A tryptophan sits in a loop of PduT, a bacterial microcompartment shell protein from Citrobacter freundii, offering a broad aromatic ring for a partner to lean on. The surface around it was the target of a 70-residue minibinder with two helices. All structures and binding outcomes here were computed, not measured.

Target sequence: MSQAIGILELTSIAKGMEAGDAMLKSANVNLLVSKTICPGKFLLMLGGDVGAVQQAIATGTSLAGDMLVDSLVLPNIHASVLPAISGLNSVDKRQAVGIVETWSVAACICAADRAVKASNVTLVRVHMAFGIGGKCYMVVAGDVSDVNNAVTVASESAGEKGLLVYRSVIPRPHESMWRQMVEG

Starting binder: GMSSEEIRERIEELKEMRKVFKENLPLLKKREKKLKNTDLKRGYLVIKRLIKFHKRMIPIFTEEIARLQN

A model of the two together, with the target as the first chain:
């Protein structure tokens, strides 16, 4: 039984709330995220079976109109992705860190999902950054070879969409930077 | 009512946000040109929408800064 996540990113908070309400009414989906992610940007995430999520996203995309930034339906999402958005994933020891930055939240979540499915890494964070103009970044941690692979997969995913901003691997992060990147 | 210190902090927050948006805009425009003649139509549309968003927000930040300074 496939479980999907739907993502809708908009440039209007009020339209986002309107679209979210309509999406929930149009299909049997659960609201997972509804939040302002930058001044004037809004994020909606929904969960459910793939058909219901596809229907909800179609409804939301139509209502968003010219206020749409990006949308995505992602089947069989890795279990670590949603906790990473809330900063709930922990890493026990200092390890190599991979960072991938994207122009849209949808691109970042897709990249993060593919990376953790392809590599033995911990997805530490998916962050919708206010201080960098509403870009999104993801952080993975693990052995350096696994992190290199995860970053390659994530950056290929974002790059195929034309939405990759930057990528980096830090094999042995300074303790102070580790705390900022991982513990928060 | 906000205190004078709270107003000053808000102005600095708005200026920082505006600065970031102004710095992003040329990067987005460069990416738009790079994507225009490619098969990456969805990414191209996302970048165009972000350009429109940045252009809309910069004057909004400017107007609010001016309001708080008066």
């Amino acid at each position: 039984m496939s479980q999907a996540i739907g993502i809708l990113e908009l440039t209007s908070i009020a339209k986002g709330m309107e679209a979210g309400d309509a999406m929930l009414k149009s299909a049997n989906v659960n609201l997972l995220v509804s939040k302002t992610i930058c001044p004037g940007k809004f994020l909606l995430m929904l969960g459910g079976d793939v058909g219901a999520v596809q229907q909800a996203i179609a409804t939301g995309t139509s209502l968003a109109g010219d206020m749409l930034v990006d949308s995505l339906v992602l089947p069989n999402i890795h279990a670590s992705v949603l906790p990473a958005i809330s900063g709930l994933n922990s890493v026990d020891k200092r390890q190599a860190v991979g960072i991938v930055e994207t122009w849209s939240v949808a691109a970042c979540i897709c990249a993060a999902d593919r990376a953790v499915k392809a590599s033995n890494v911990t997805l530490v964070r998916v962050h919708m950054a206010f201080g960098i103009g509403g870009k999104c970044y993801m952080v993975v941690a693990g052995d350096v070879s696994d992190v290199n692979n995860a970053v390659t997969v994530a950056s290929e995913s974002a790059g195929e969409k034309g939405l990759l901003v930057y990528r980096s691997v830090i094999p042995r992060p300074h303790e102070s930077m580790w705390r900022q990147m991982v513990e928060g | 009512g906000m205190s004078s210190e709270e107003i000053r902090e808000r102005i600095e927050e708005l200026k920082e946000m505006r600065k970031v948006f102004k710095e992003n805009l040329p990067l987005l425009k460069k990416r738009e040109k790079k994507l225009k003649n490619t098969d990456l139509k969805r990414g191209y549309l996302v970048i165009k929408r972000l350009i429109k968003f940045h252009k809309r927000m910069i004057p909004i930040f400017t107007e609010e800064i001016a309001r708080l300074q008066n």

In the starting model, binder residues Asn24, Leu27, Leu28, Ile47 and Leu50 surrounded that tryptophan, Trp103. The second helix also ran from the target's Val69 and Asp70 to its Pro39 loop.

Grafting R42H and G43M onto the starting binder greatly loosened its predicted grip. In the second helix, Arg42 had formed a salt bridge with target Asp70 and a hydrogen bond to the Ser71 backbone, while binder Gly43 grazed target Lys161 and Leu163. The variant could not be placed reliably. Perhaps methionine needed room that glycine had not, though neither mutation was tested alone.

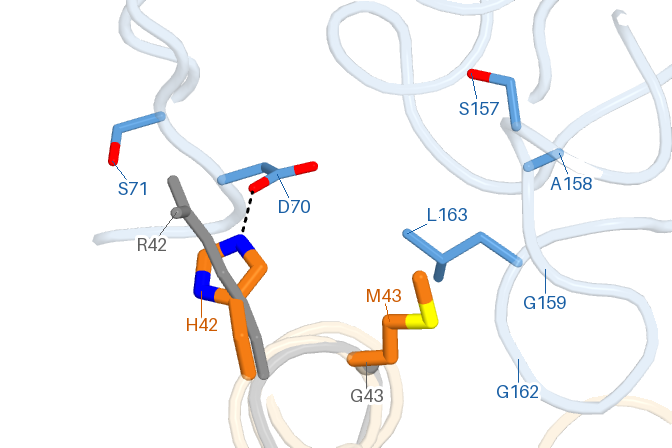
R42H and G43M near target Asp70, Ser71 and Leu163, with old side chains gray, new ones orange and target residues blue. The close-ups each come from a single predicted structure, whose polar contacts are dashed; a bond that most other predictions lack is treated as absent in the text.

The N24D, F53Y and T62I variant was predicted to gain a little affinity, and became the running best. On the first helix, Asp24 stayed against target Trp103 and paired its new negative charge with target Lys135. On the second, Tyr53 kept an aromatic ring against target Thr11 and Lys41 while adding a hydrogen bond to the Pro39 backbone. Either polar contact may have helped. Binder position 62 made no lasting contact.

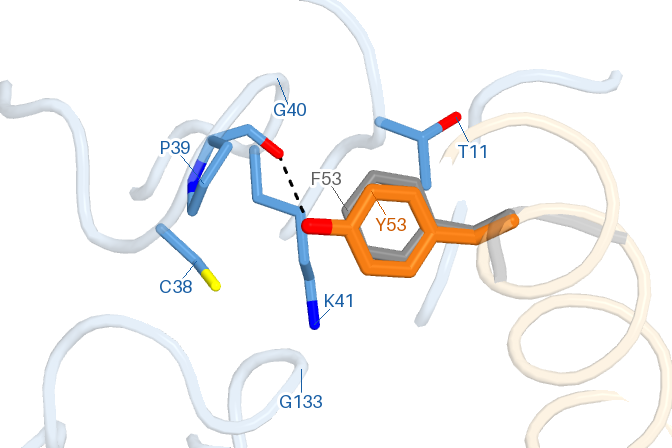
F53Y among target Thr11, Pro39, Lys41 and Gly133.

Modelled binding after G43E, V46R and Y53Q deteriorated sharply, and no dependable arrangement emerged. Binder Val46 had nestled against target Val69, Asp70 and Leu163, where a long, charged arginine may fit poorly. The binder also lost its ring at 53 and again its glycine at 43, leaving several suspects.

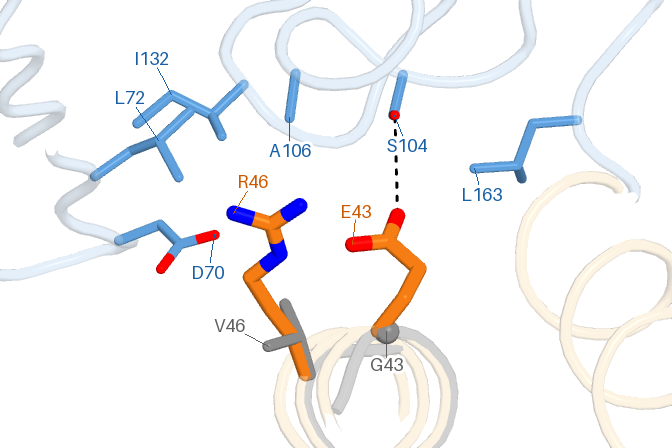
V46R and G43E near target Asp70, Leu72 and Leu163, with the old binder laid onto the new pose.

In the presence of E13L and R56N, predicted binding appeared slightly diminished. The shorter Asn56 lost the binder's hydrogen bond to the backbone of target Thr11, and Leu13 gave up a faint touch on target Phe130. Binder Phe21 also shifted from target Cys38 and Gly133 to Pro39, so the small cost had no single clear source.

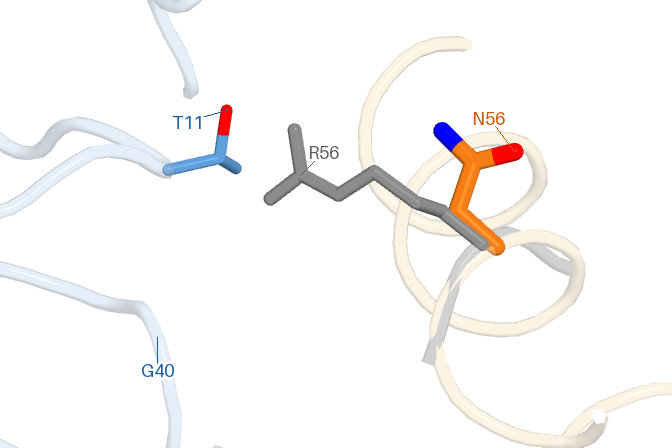
R56N beside target Thr11 and Gly40.

The computed interaction between the target and the R31Q and R42K variant benefited, and both mutations were carried forward. Gln31, on the first helix, kept a hydrogen bond to the backbone of target Gly162 but dropped the one to Leu164. Binder Lys42 engaged target Asp70 and Ser71 just as arginine had. The contacts did not explain the gain.

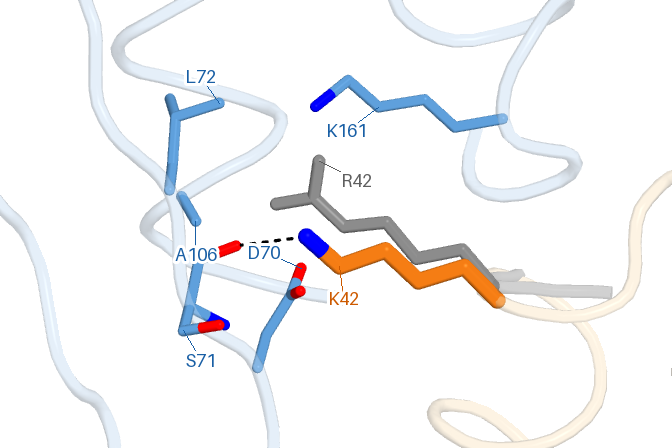
R42K beside target Asp70, Ser71 and Leu72.

With the running best as the baseline, L35Y and M57L slightly lowered predicted affinity. Binder Tyr35 rested on target Gly162 as leucine had, but Leu57 scarcely reached target Pro39, whose nonpolar ring may suit the longer methionine better. Binder Lys42 also lost its links to target Asp70 and Ser71.

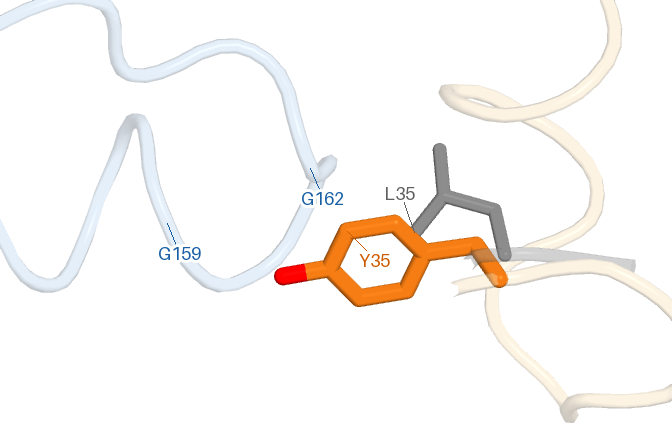
L35Y near target Gly159 and Gly162.

Adding L27Y and R49L to the running best loosened its modelled grip. Binder Tyr27 still lay against target Trp103. Arg49, in the second helix, had both rested on target Leu68 and Val69 and hydrogen-bonded to their backbone. Leucine touched target Thr11 and Val69, but its side chain cannot donate hydrogen bonds, a plausible reason for the decline.

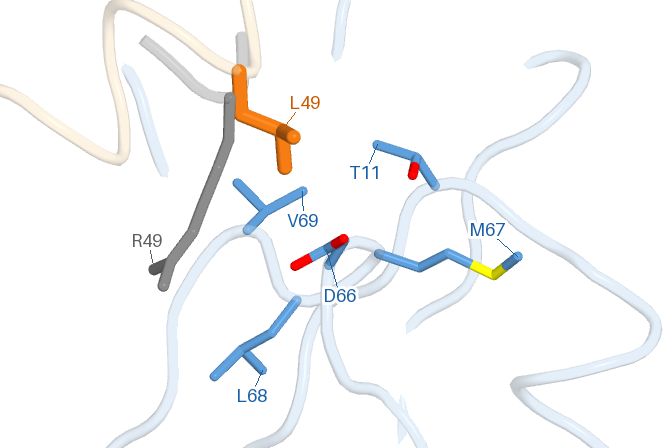
R49L near target Thr11, Leu68 and Val69.

The E12A, D39G, K42E and K48M variant was expected to keep roughly the affinity of the running best, and was not adopted. Of these binder positions, only 42 had been in steady contact. Reversing its charge removed the bonds to target Asp70 and Ser71, while binder Lys52 found a salt bridge with target Asp66. The contacts at 42 were apparently dispensable, or at least replaceable.

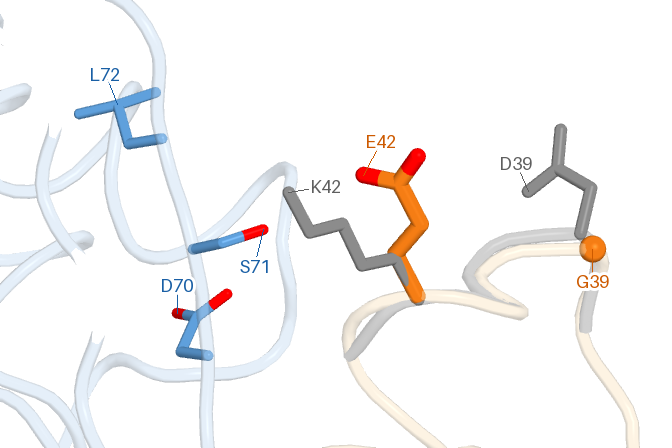
K42E and D39G, with target Asp70, Ser71 and Leu72.

Predicted binding after D24N and R56K remained comparable, so the running best stood. Binder Asn24 stayed on target Trp103 and replaced the salt bridge with hydrogen bonds to Lys135 and the Ile132 backbone, suggesting that a neutral polar group could serve here too. Binder Lys56 only brushed target Thr11.

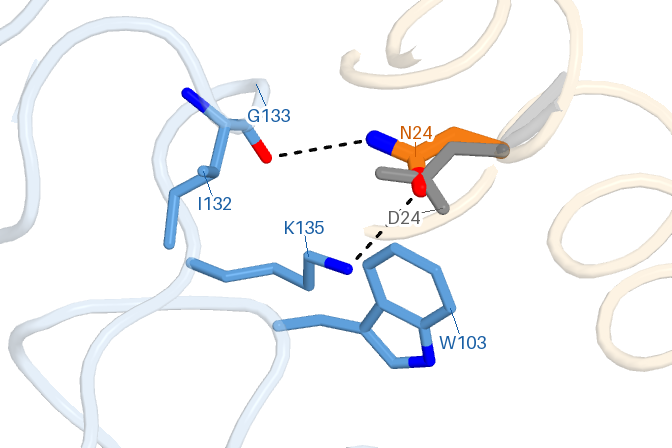
D24N among target Trp103, Ile132 and Lys135.

With M17L, K30A, D39G and L40I present, computed binding appeared enhanced, and this design became the running best. Leu17, on the first helix, kept methionine's contact with target Pro39 but not with Gly131. In the binder's loop, Ile40 lay against target Lys161, whereas leucine had met Glu160. Binder positions 30 and 39 made no steady contact. Glycine may have eased the turn between helices, but D39G had already appeared in a design that gained nothing, and no mutation could be credited alone.

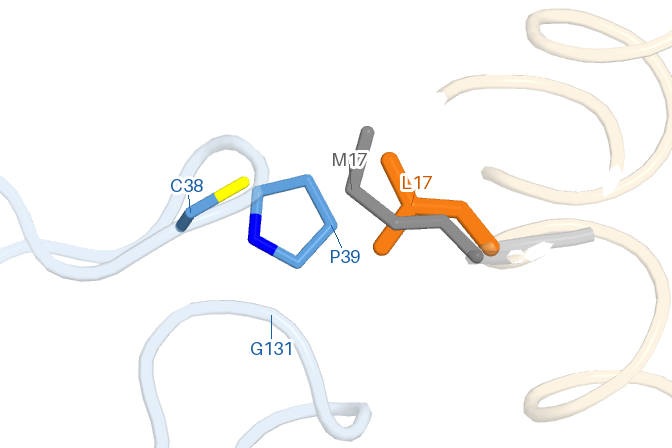
M17L beside target Cys38, Pro39 and Gly131.

The modelled interaction between the target and the L35S and R49V variant suffered. The binder's small Ser35 hardly reached target Gly162. Its Val49 still touched target Val69 but lost both the packing and the backbone hydrogen bond at Leu68. This echoed the design with leucine at 49, suggesting that arginine's reach and polar tip mattered.

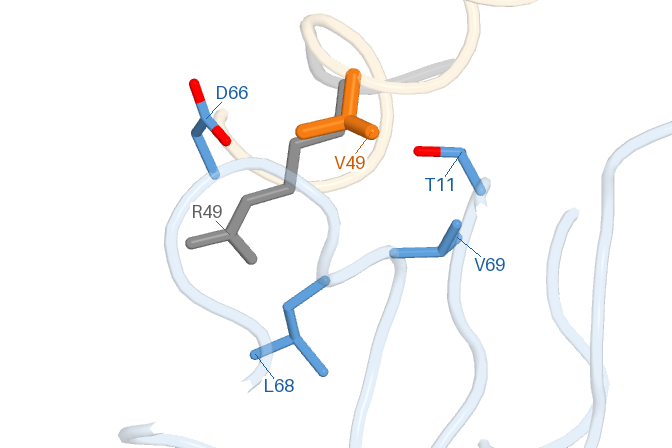
R49V near target Asp66, Leu68 and Val69.

Relative to the running best, K52R and R56D kept predicted affinity near baseline and were not retained. Neither new side chain held on to the target, so a light touch on its Asp66 and the hydrogen bond to its Thr11 disappeared. Binder His54 gained a hydrogen bond to the backbone of target Gly133, which may have compensated.

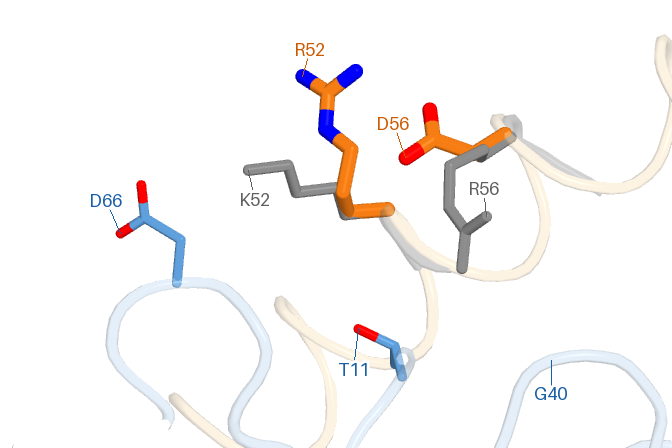
R56D and K52R near target Thr11, Gly40 and Asp66.

Grafting F21Q and V46Q onto the running best weakened its predicted hold. Binder Gln21 lost phenylalanine's marginal contact with target Gly133. Gln46 hydrogen-bonded to target Asp70 and the Val69 backbone, but retained valine's packing only at Leu163, and binder Lys42 let go of its partners. Polar groups must shed water to enter an interface, and the new bonds may not have repaid that cost.

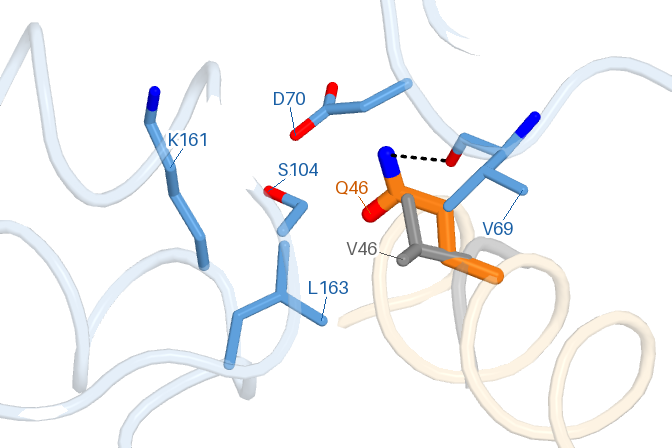
V46Q among target Val69, Asp70 and Leu163.

The R10K, L17M, K42R and I51V variant was predicted to roughly match the running best in affinity, and did not replace it. Binder Met17 regained target Gly131, while Arg42 bonded to the backbone of target Ser71 without the Asp70 salt bridge. Binder positions 10 and 51 had no regular contact. Together, these conservative swaps seemed well tolerated.

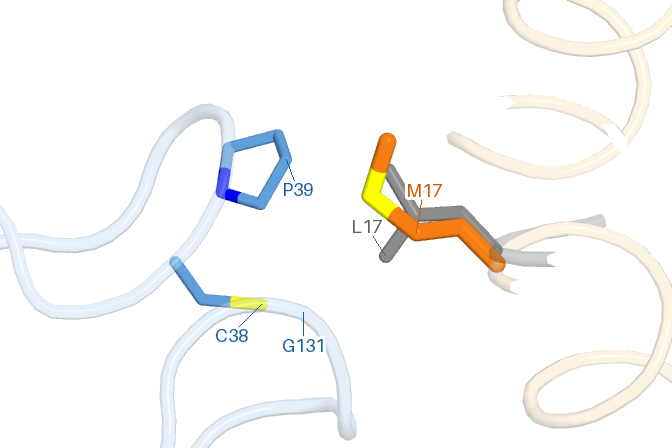
L17M beside target Cys38, Pro39 and Gly131.

Computed binding after L28F and L50F deteriorated badly. Both new rings met target Trp103, as the leucines had, and binder Phe50 also reached target Lys41, Ser104 and Gly133. Meanwhile, binder Asp24 came off the tryptophan and Arg56 lost its bond to target Thr11. The extra bulk may have disturbed an already snug fit, even while touching more of the target.

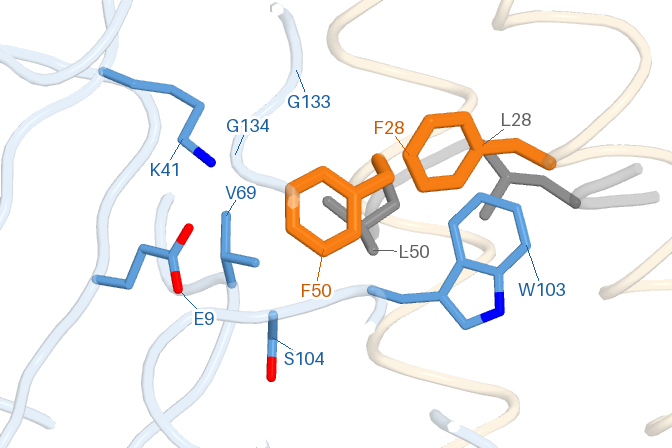
L50F and L28F around target Trp103, with Lys41, Val69 and Ser104.

The best design overall carried M17L, N24D, K30A, R31Q, D39G, L40I, R42K, F53Y and T62I. It was predicted to bind far better than the start, although confidence in its modelled interface was only moderate.

Final binder: GMSSEEIRERIEELKELRKVFKEDLPLLKAQEKKLKNTGIKKGYLVIKRLIKYHKRMIPIFIEEIARLQN

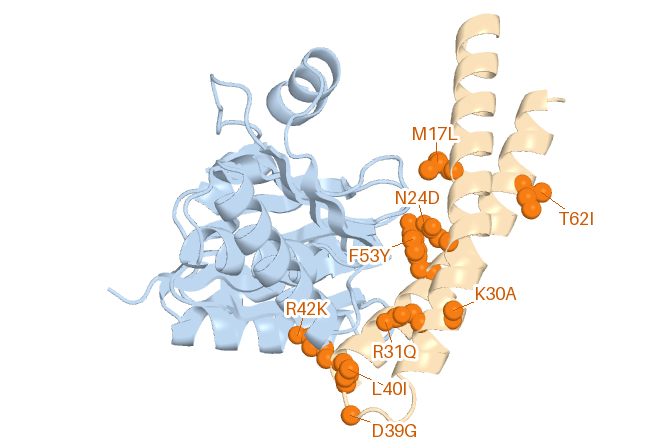
The final complex, with the target pale blue, the binder pale orange and side chains that differ from the start as orange spheres.

For this target, the predictions favor aliphatic side chains at binder positions 27, 28, 47 and 50 around Trp103, with aspartate or asparagine at 24 to meet target Lys135. Along the target's stretch from Leu68 to Asp70, they favor a compact valine at 46 and an arginine at 49 that can bond to backbone. Target Pro39 is best served by nonpolar residues at 17, 57 and 61 and a tyrosine at 53, and target Gly162 by glutamine at 31 and leucine at 35. Charge at binder positions 42 and 56 looks negotiable.

Because mutations came in groups, the warnings are inferences. The predictions argue against large side chains in place of binder Gly43, long polar ones at 46, short hydrophobic ones at 49, and phenylalanines at both 28 and 50 beside the target's tryptophan.